# Substitutions in a minibinder against a YtkA-like protein

The target is a YtkA-like domain-containing protein from Bacillaceae.

Target sequence: MKKIMLFCTMFIMLAGCGKEEDIPQMLNVDLAVNPIQGEMKEPVKFQAKVAYGDEKVKDADDVSFEIWLANSDDHDKIAAKHKGNGIYEIEKTFDEEGTYYVYAHVTARDMHSMPKEEFVIGKPSPPEQNDGNKEMDEMDDMNEKDMN

Starting binder sequence: MSRRERRERRERIRRLLIQLLGNFDEIFRNFKENPTKDDRRLALISLKIMIRINKMIGAKEPIRMLRLIERGEYDAFDLEEFIAKMKEVIESLQ

Folding the sequences together gives this model.
């Protein structure tokens, strides 16, 4: 009896070291913007279809759309409503012409996914001028500040 | 587990890591000067899942780098070096 217990303990230790763990499924978020070429004061629909592997996610912890005009630091973040079958939506109108970007922020199953799309209201914006120094500074600040 | 199942498992992990790396890069590269509580929460979620997957595949160097963030050693963490290392890990799973 004692020798059997010691033998089983040894096997448990070895099996634990070699055991295959469950791989998380992919959190798939299909982001759609309709219309992709819109007009001022006309509604634009933003849709996120959320799946975990093949499972439609009806109970995401958070779904929101972060929307901004090119060259603007003012980002609008809007919580989406679940419309059934893992589909989350908002509608929004825009009072300025230009090129816009949207993230669909989805948190579910201990994962986050943030697909990005571009859309236009009226005439597109001039090309963005990237400030690489700004982006580097933000990363440095995050690395220094984000522990608390 | 069969050879086909092991290959399919590696391919699933590879695709998952590509998605997770893209999200990690976007979150950490574009982190705002004054991050919100939500921004910090999303960064922590991305960090935790990246550590979890690298542990599952035994990728020790990425784990060491990610733990610099956990320990608050931000000056020692280099995002571009981490991305390059993760691309090597992803390629090794082909």
């Amino acid at each position: 009896m004692k020798k059997i217990m010691l033998f089983c303990t040894m096997f448990i230790m070895l099996a634990g070291c070699g055991k295959e763990e469950d791989i998380p499924q992919m959190l798939n978020v299909d982001l759609a913007v309709n219309p992709i070429q819109g007009e001022m004061k006309e509604p634009v629909k933003f849709q996120a279809k959320v799946a975990y592997g093949d499972e439609k996610v009806k109970d995401a912890d958070d779904v929101s759309f972060e929307i901004w005009l090119a060259n603007s630091d003012d980002h609008d973040k809007i919580a989406a409503k679940h419309k059934g079958n893992g589909i989350y939506e908002i509608e929004k109108t825009f009072d300025e012409e230009g090129t816009y970007y949207v993230y669909a922020h989805v948190t579910a199953r201990d994962m986050h996914s943030m697909p990005k799309e571009e859309f236009v209201i009226g005439k597109p914006s001039p090309p963005e001028q990237n400030d690489g120094n700004k982006e580097m500074d933000e990363m440095d600040d995050m690395n220094e500040k984000d522990m608390n | 587990m069969s050879r086909r199942e092991r290959r399919e498992r590696r391919e699933r992990i590879r695709r998952l890591l590509i998605q997770l790396l893209g999200n990690f890069d976007e979150i950490f590269r574009n982190f705002k000067e004054n991050p919100t509580k939500d921004d910090r929460r999303l960064a922590l979620i991305s960090l935790k899942i990246m550590i979890r997957i690298n542990k599952m595949i035994g990728a020790k160097e990425p784990i060491r780098m990610l733990r610099l963030i956990e320990r608050g050693e931000y000056d020692a963490f280099d995002l571009e070096e981490f991305i390059a290392k993760m691309k090597e890990v992803i390629e090794s799973l082909q």

All structures and outcomes described here are a model's predictions, plausible but untested by experiment.

## D75N

Q: Binder loop residue D75 has no lasting contact with the target. What does swapping its acid for an amide do?

A: The variant is expected to be a weaker binder, and the model cannot place it reliably. The contacts do not explain why. The starting design remains the current lead.

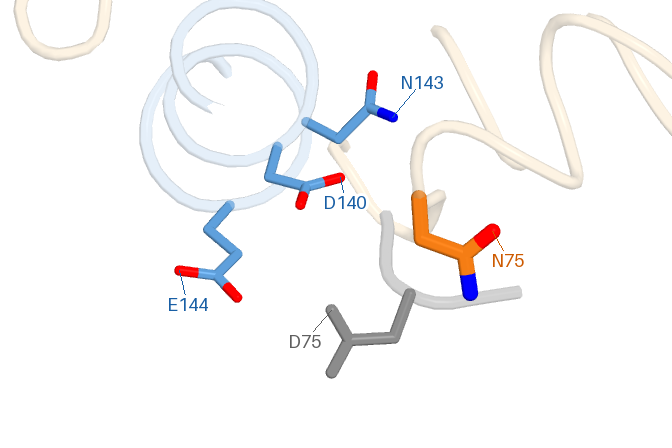
D75N overlaid on the earlier pose, with the old side chain gray, the new one orange, and target D140, N143 and E144 blue. Each close-up shows one of several predicted models, with close polar atoms joined by dashes; the discussion ignores those that don't recur across predictions.

## E26P

Q: In binder helix 1, E26 hydrogen-bonds to target Y103 and rests against both it and target M114. How does proline fare here?

A: The substitution is predicted to be harmless, but brings no gain and is not kept. The binder shifts, and P26 only grazes those residues, suggesting that the glutamate's hydrogen bond is dispensable.

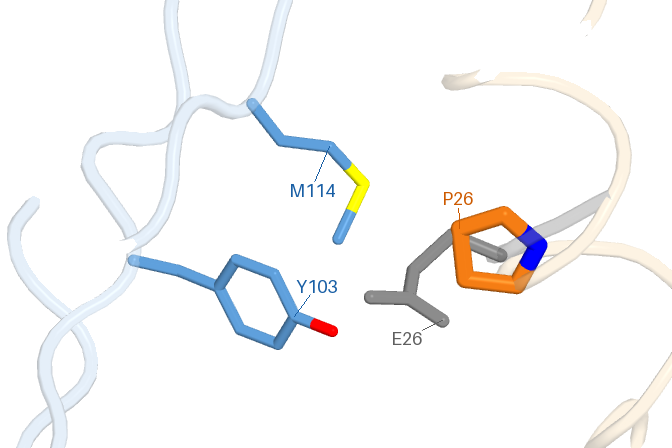
E26P near target Y103 and M114, with the old binder overlaid on the new pose.

## E33Y and R41H

Q: Binder E33, in helix 1, brushes target E138 and D141, while binder R41, in helix 2, brushes target T107. What if both become aromatic?

A: The modelled interface is about as good as before, so the current lead stands. The binder moves, and neither ring settles against the target. Such faint original contacts probably leave little to lose.

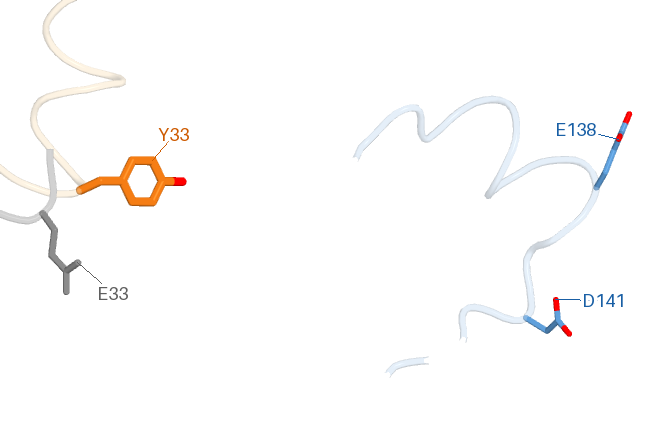
E33Y with target E138 and D141.

## N23I

Q: N23, in binder helix 1, hydrogen-bonds to the backbone of target H112. What follows from putting isoleucine there?

A: This is expected to hurt badly, and no dependable binding arrangement emerges. Isoleucine's branched, nonpolar side chain may fit poorly beside the target's polar backbone.

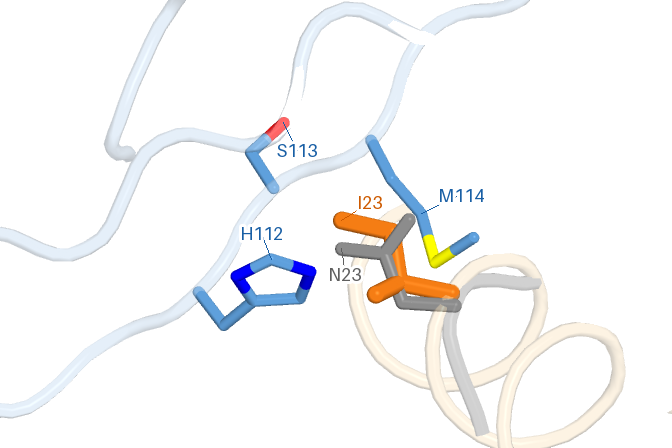
N23I overlaid on the earlier pose, beside target H112, S113 and M114.

## R52M

Q: R52, in binder helix 2, lies against target P24. How does methionine, also long but uncharged, compare?

A: The modelled interface deteriorates sharply, leaving the binder's position uncertain. Arginine's charged tip may matter because target P24 follows an acidic stretch.

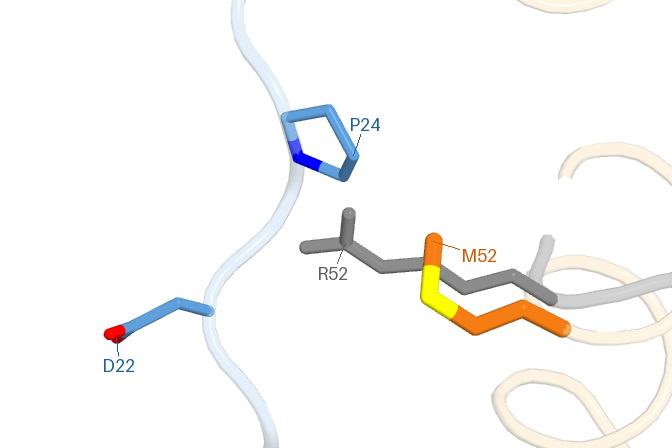
R52M overlaid on the earlier pose, beside target D22 and P24.

## R41E

Q: Binder R41 only skims target T107. What does reversing its charge do?

A: The reversal is predicted to be harmless, though it is not adopted. E41 finds no stable partner, the pose changes, and binder M56 loses contact with target P24. The charge at position 41 seems unimportant in this design.

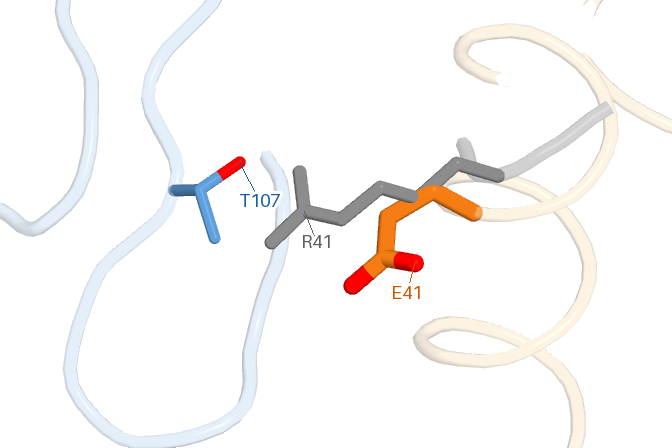
R41E with target T107.

## R71L and F77Q

Q: Neither R71, in binder helix 3, nor F77, in a binder loop, consistently touches the target. What happens when they become leucine and glutamine?

A: Together they are predicted to be harmful, and the variant docks unreliably. An effect on the binder's own fold is possible, but neither substitution can be singled out.

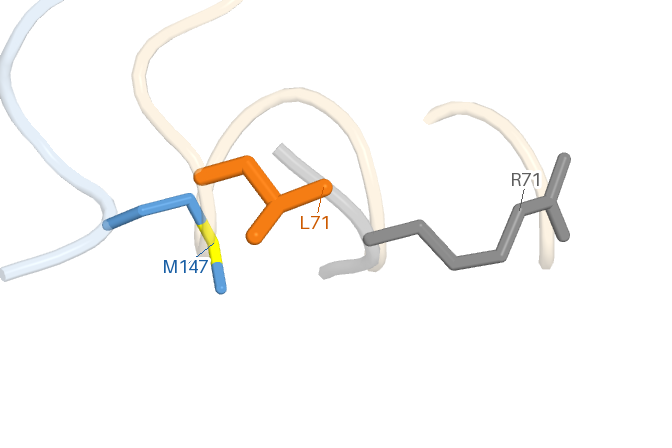
R71L overlaid on the earlier pose, with target M147.

## I27Y and F31K

Q: In binder helix 1, I27 presses against target M114, and F31 lightly meets target E138 and M139. How do tyrosine and lysine do in their places?

A: This variant is expected to be a much weaker binder, with no well-defined placement. Extra bulk at 27 or a charge at 31 could disrupt a hydrophobic surface, but their effects cannot be separated.

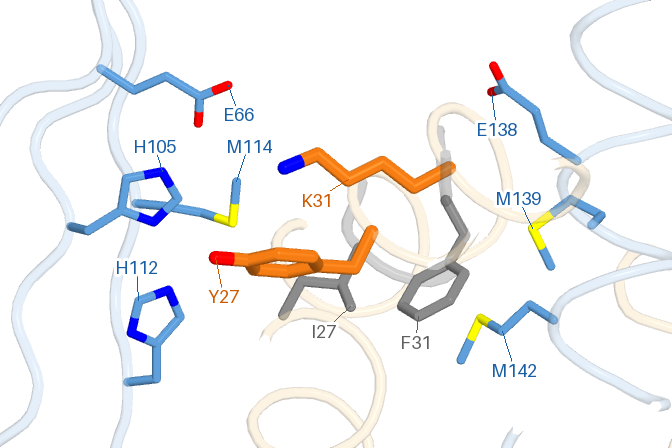
I27Y and F31K overlaid on the earlier pose, with target residues including H112, M114, E138 and M139.

## F77S

Q: Binder loop residue F77 has no regular partner on the target. What is the effect of serine alone?

A: It is predicted to be very harmful, and the model is unsure where the binder sits. Target contacts offer no explanation, though the aromatic ring may support the binder's fold.

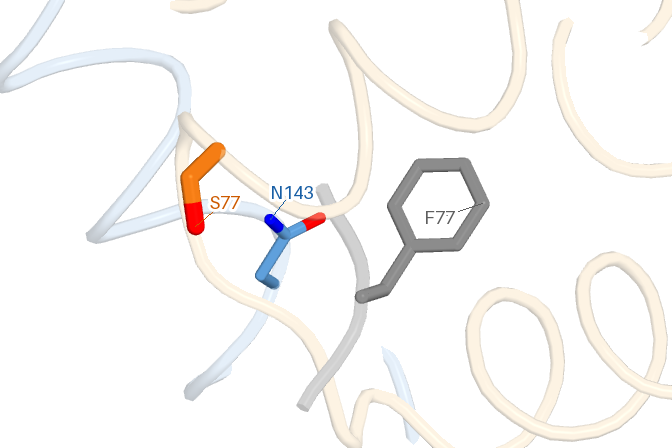
F77S overlaid on the earlier pose, with target N143.

## R9M

Q: R9, in binder helix 1, forms a salt bridge with target E20 and leans on target I23. What does methionine change?

A: The modelled interface deteriorates greatly, and no trustworthy pose remains. Methionine can make nonpolar contacts but cannot pair with glutamate, so the missing charge is a likely cause.

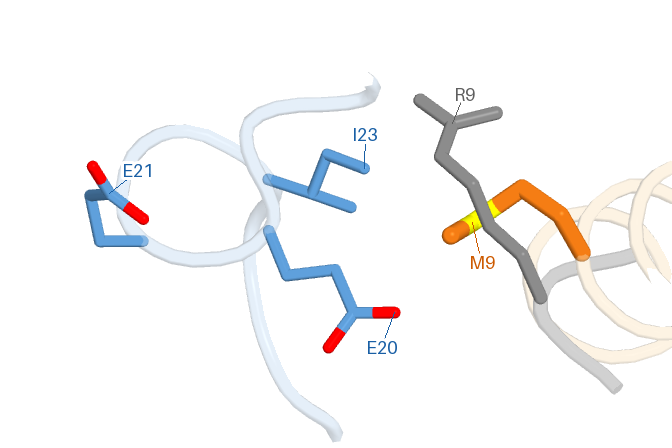
R9M with target E20, E21 and I23.

## R52V

Q: How does small, branched valine fare where binder R52 meets target P24?

A: Like methionine, it is expected to hurt severely, leaving the docking unresolved. Two differently shaped nonpolar residues give the same result, which points to a need for arginine's charge or hydrogen bonding.

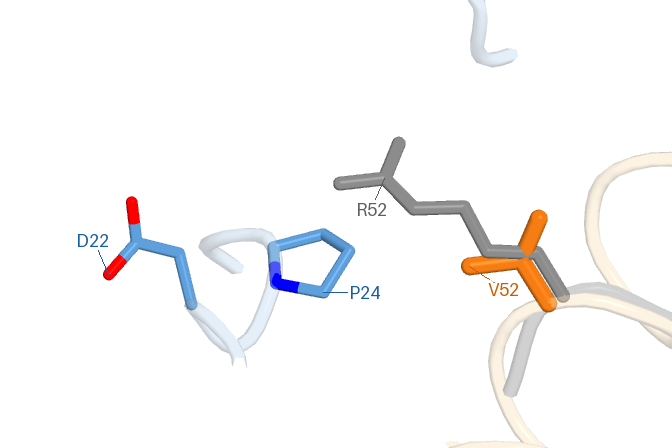
R52V overlaid on the earlier pose, beside target D22 and P24.

## I49M

Q: I49, in binder helix 2, sits against target M111. What happens with an unbranched methionine?

A: The modelled interface improves, and this variant becomes the current lead. M49 still touches target M111 and also reaches target D110. Its longer, flexible side chain probably follows this surface more closely.

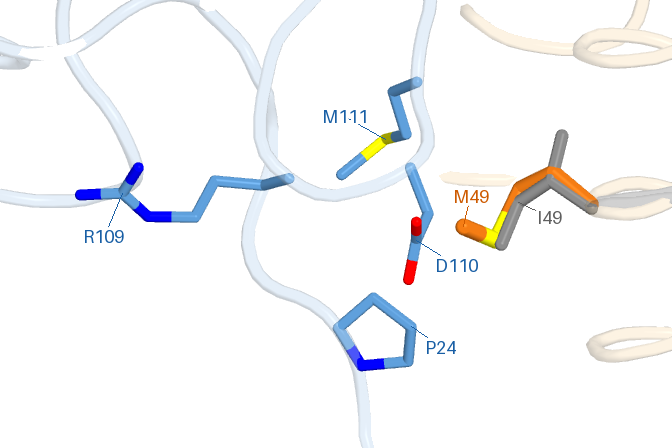
I49M near target P24, R109, D110 and M111, with the old binder overlaid on the new pose.

## L16A

Q: L16, in binder helix 1, nestles against target P24 and M26. What does shortening it to alanine do?

A: The result is expected to be a far weaker binder than the current lead, and its pose is uncertain. A lone methyl group probably leaves a gap in this hydrophobic patch.

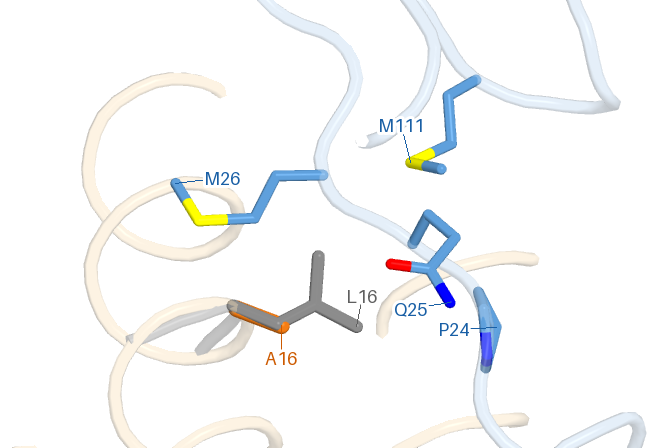
L16A overlaid on the earlier pose, with target P24, Q25, M26 and M111.

## L42Y

Q: L42, in binder helix 2, contacts target H112. How does tyrosine compare?

A: This variant is expected to be a much stronger binder and becomes the current lead, retaining I49M. Y42 hydrogen-bonds to target K77 and lies against target K77, H105 and H112. The pose adjusts, and binder L20 meets target M111. Tyrosine likely suits the site by offering a ring to the histidines and a hydroxyl to the lysine.

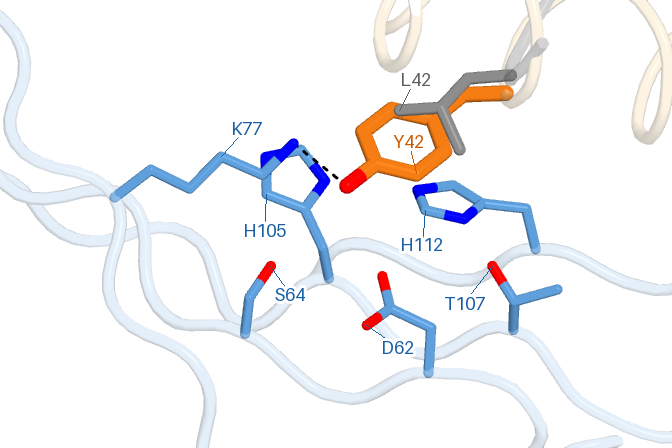
L42Y with target residues including K77, H105 and H112.

## R12E and Y42K

Q: R12, in binder helix 1, rests on target I23, while binder Y42 engages target K77, H105 and H112. What if they become glutamate and lysine?

A: The pair is predicted to be very harmful. E12 still touches target I23. K42 contacts both histidines and hydrogen-bonds to target H105, but puts a positive charge beside target K77. Binder L20 and I45 lose their contacts with target M111 and H112, respectively. Repulsion between the lysines is plausible, although E12 near the target's acidic stretch may also contribute.

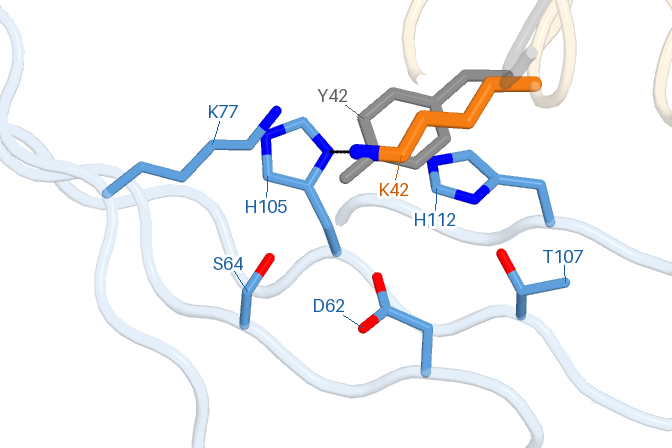
Y42K with target residues including K77, H105 and H112.

## Q19L

Q: Q19, in binder helix 1, touches target M26 and hydrogen-bonds to the backbone of target L27. What does leucine do here?

A: It is expected to neither help nor hurt, and is not carried forward. L19 keeps the contact with target M26 without the hydrogen bond, while binder I27 gains contact with target H112. Nonpolar packing may offset the lost bond.

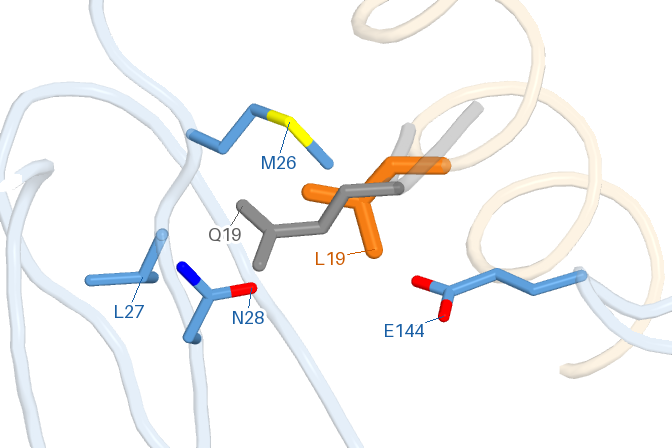
Q19L with target M26, L27, N28 and E144.

## E26V and D39N

Q: Binder E26 hydrogen-bonds to target Y103 and touches target M114, whereas D39, in binder helix 2, has no persistent target contact. How do valine and asparagine fare together?

A: They are predicted to be helpful, and both join the current lead. V26 rests on target M114, and N39 just reaches target H105. Binder I27 and N30 gain contacts with target H112 and M114, respectively, while target H112 loses its backbone hydrogen bond with binder N23 and its contact with binder I45. Better packing around target M114, or less negative charge facing an acidic target, could be responsible, but neither substitution is tested alone.

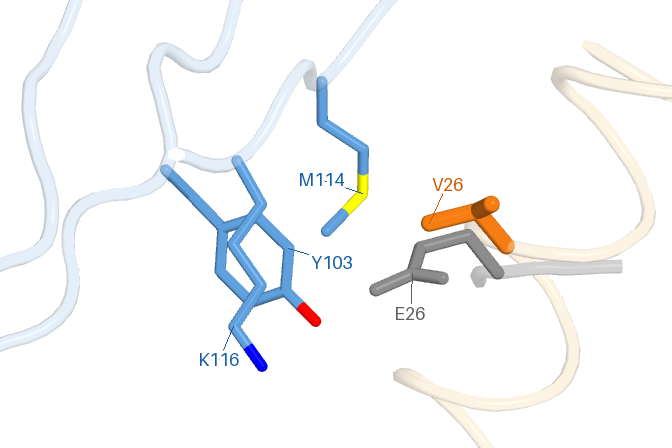
E26V with target Y103, M114 and K116.

## R12W

Q: Binder R12 now both touches target I23 and hydrogen-bonds to its backbone. What does tryptophan's large ring do?

A: The modelled interface holds about level, so the current lead stays. W12 spreads over target I23, Q25 and M26 and hydrogen-bonds to the backbone of target P24, while binder N23 loses contact with target S113. The gains and losses appear to cancel.

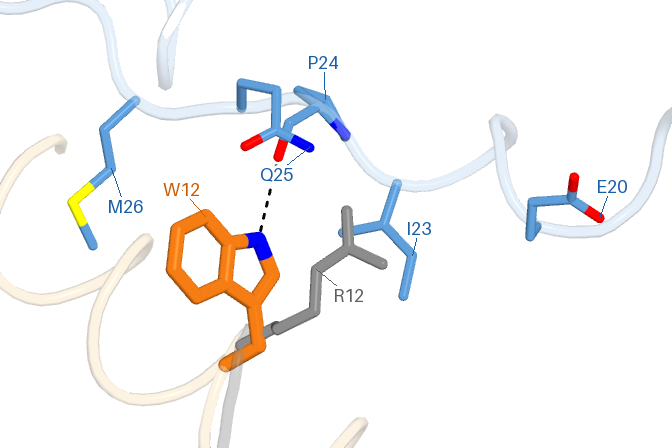
R12W with target E20, I23, P24, Q25 and M26.

## The overall best design

The best design carries I49M, L42Y, E26V and D39N. Its interface is modelled with confidence, and it is expected to be a much stronger binder than the start.

Final binder sequence: MSRRERRERRERIRRLLIQLLGNFDVIFRNFKENPTKDNRRYALISLKMMIRINKMIGAKEPIRMLRLIERGEYDAFDLEEFIAKMKEVIESLQ

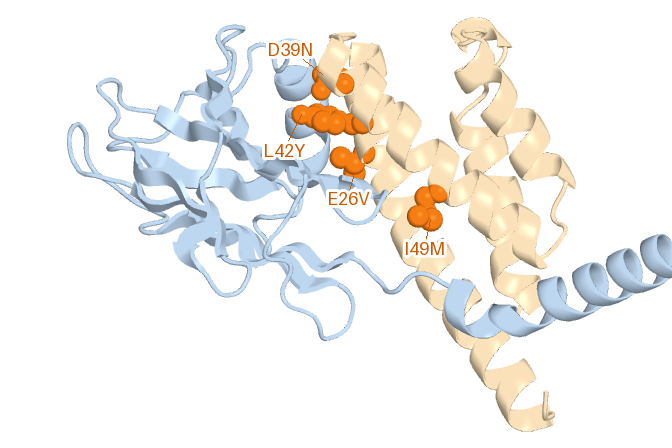
The final complex, with the target pale blue, the binder pale orange and the side chains that differ from the start as orange spheres.

## What this target wants from a binder

The predictions favor tyrosine at binder position 42, against target H105 and H112 and hydrogen-bonded to target K77. They also favor flexible methionine at 49, beside target D110 and M111, and leucine's bulk at 16, on target P24 and M26. Near the target's acidic stretch from E20 to D22, arginine is preferred at binder positions 9 and 52. Binder V26 and N39 are favored as a pair, with V26 joining binder I27 on target M114.

The predictions argue against nonpolar replacements for binder R9, N23 or R52, against shrinking binder L16, and against the pairs I27Y with F31K and R12E with Y42K. Binder positions 12, 19, 26 and 41 each tolerate some change. Binder D75 and F77 appear best left alone, even though neither steadily touches the target.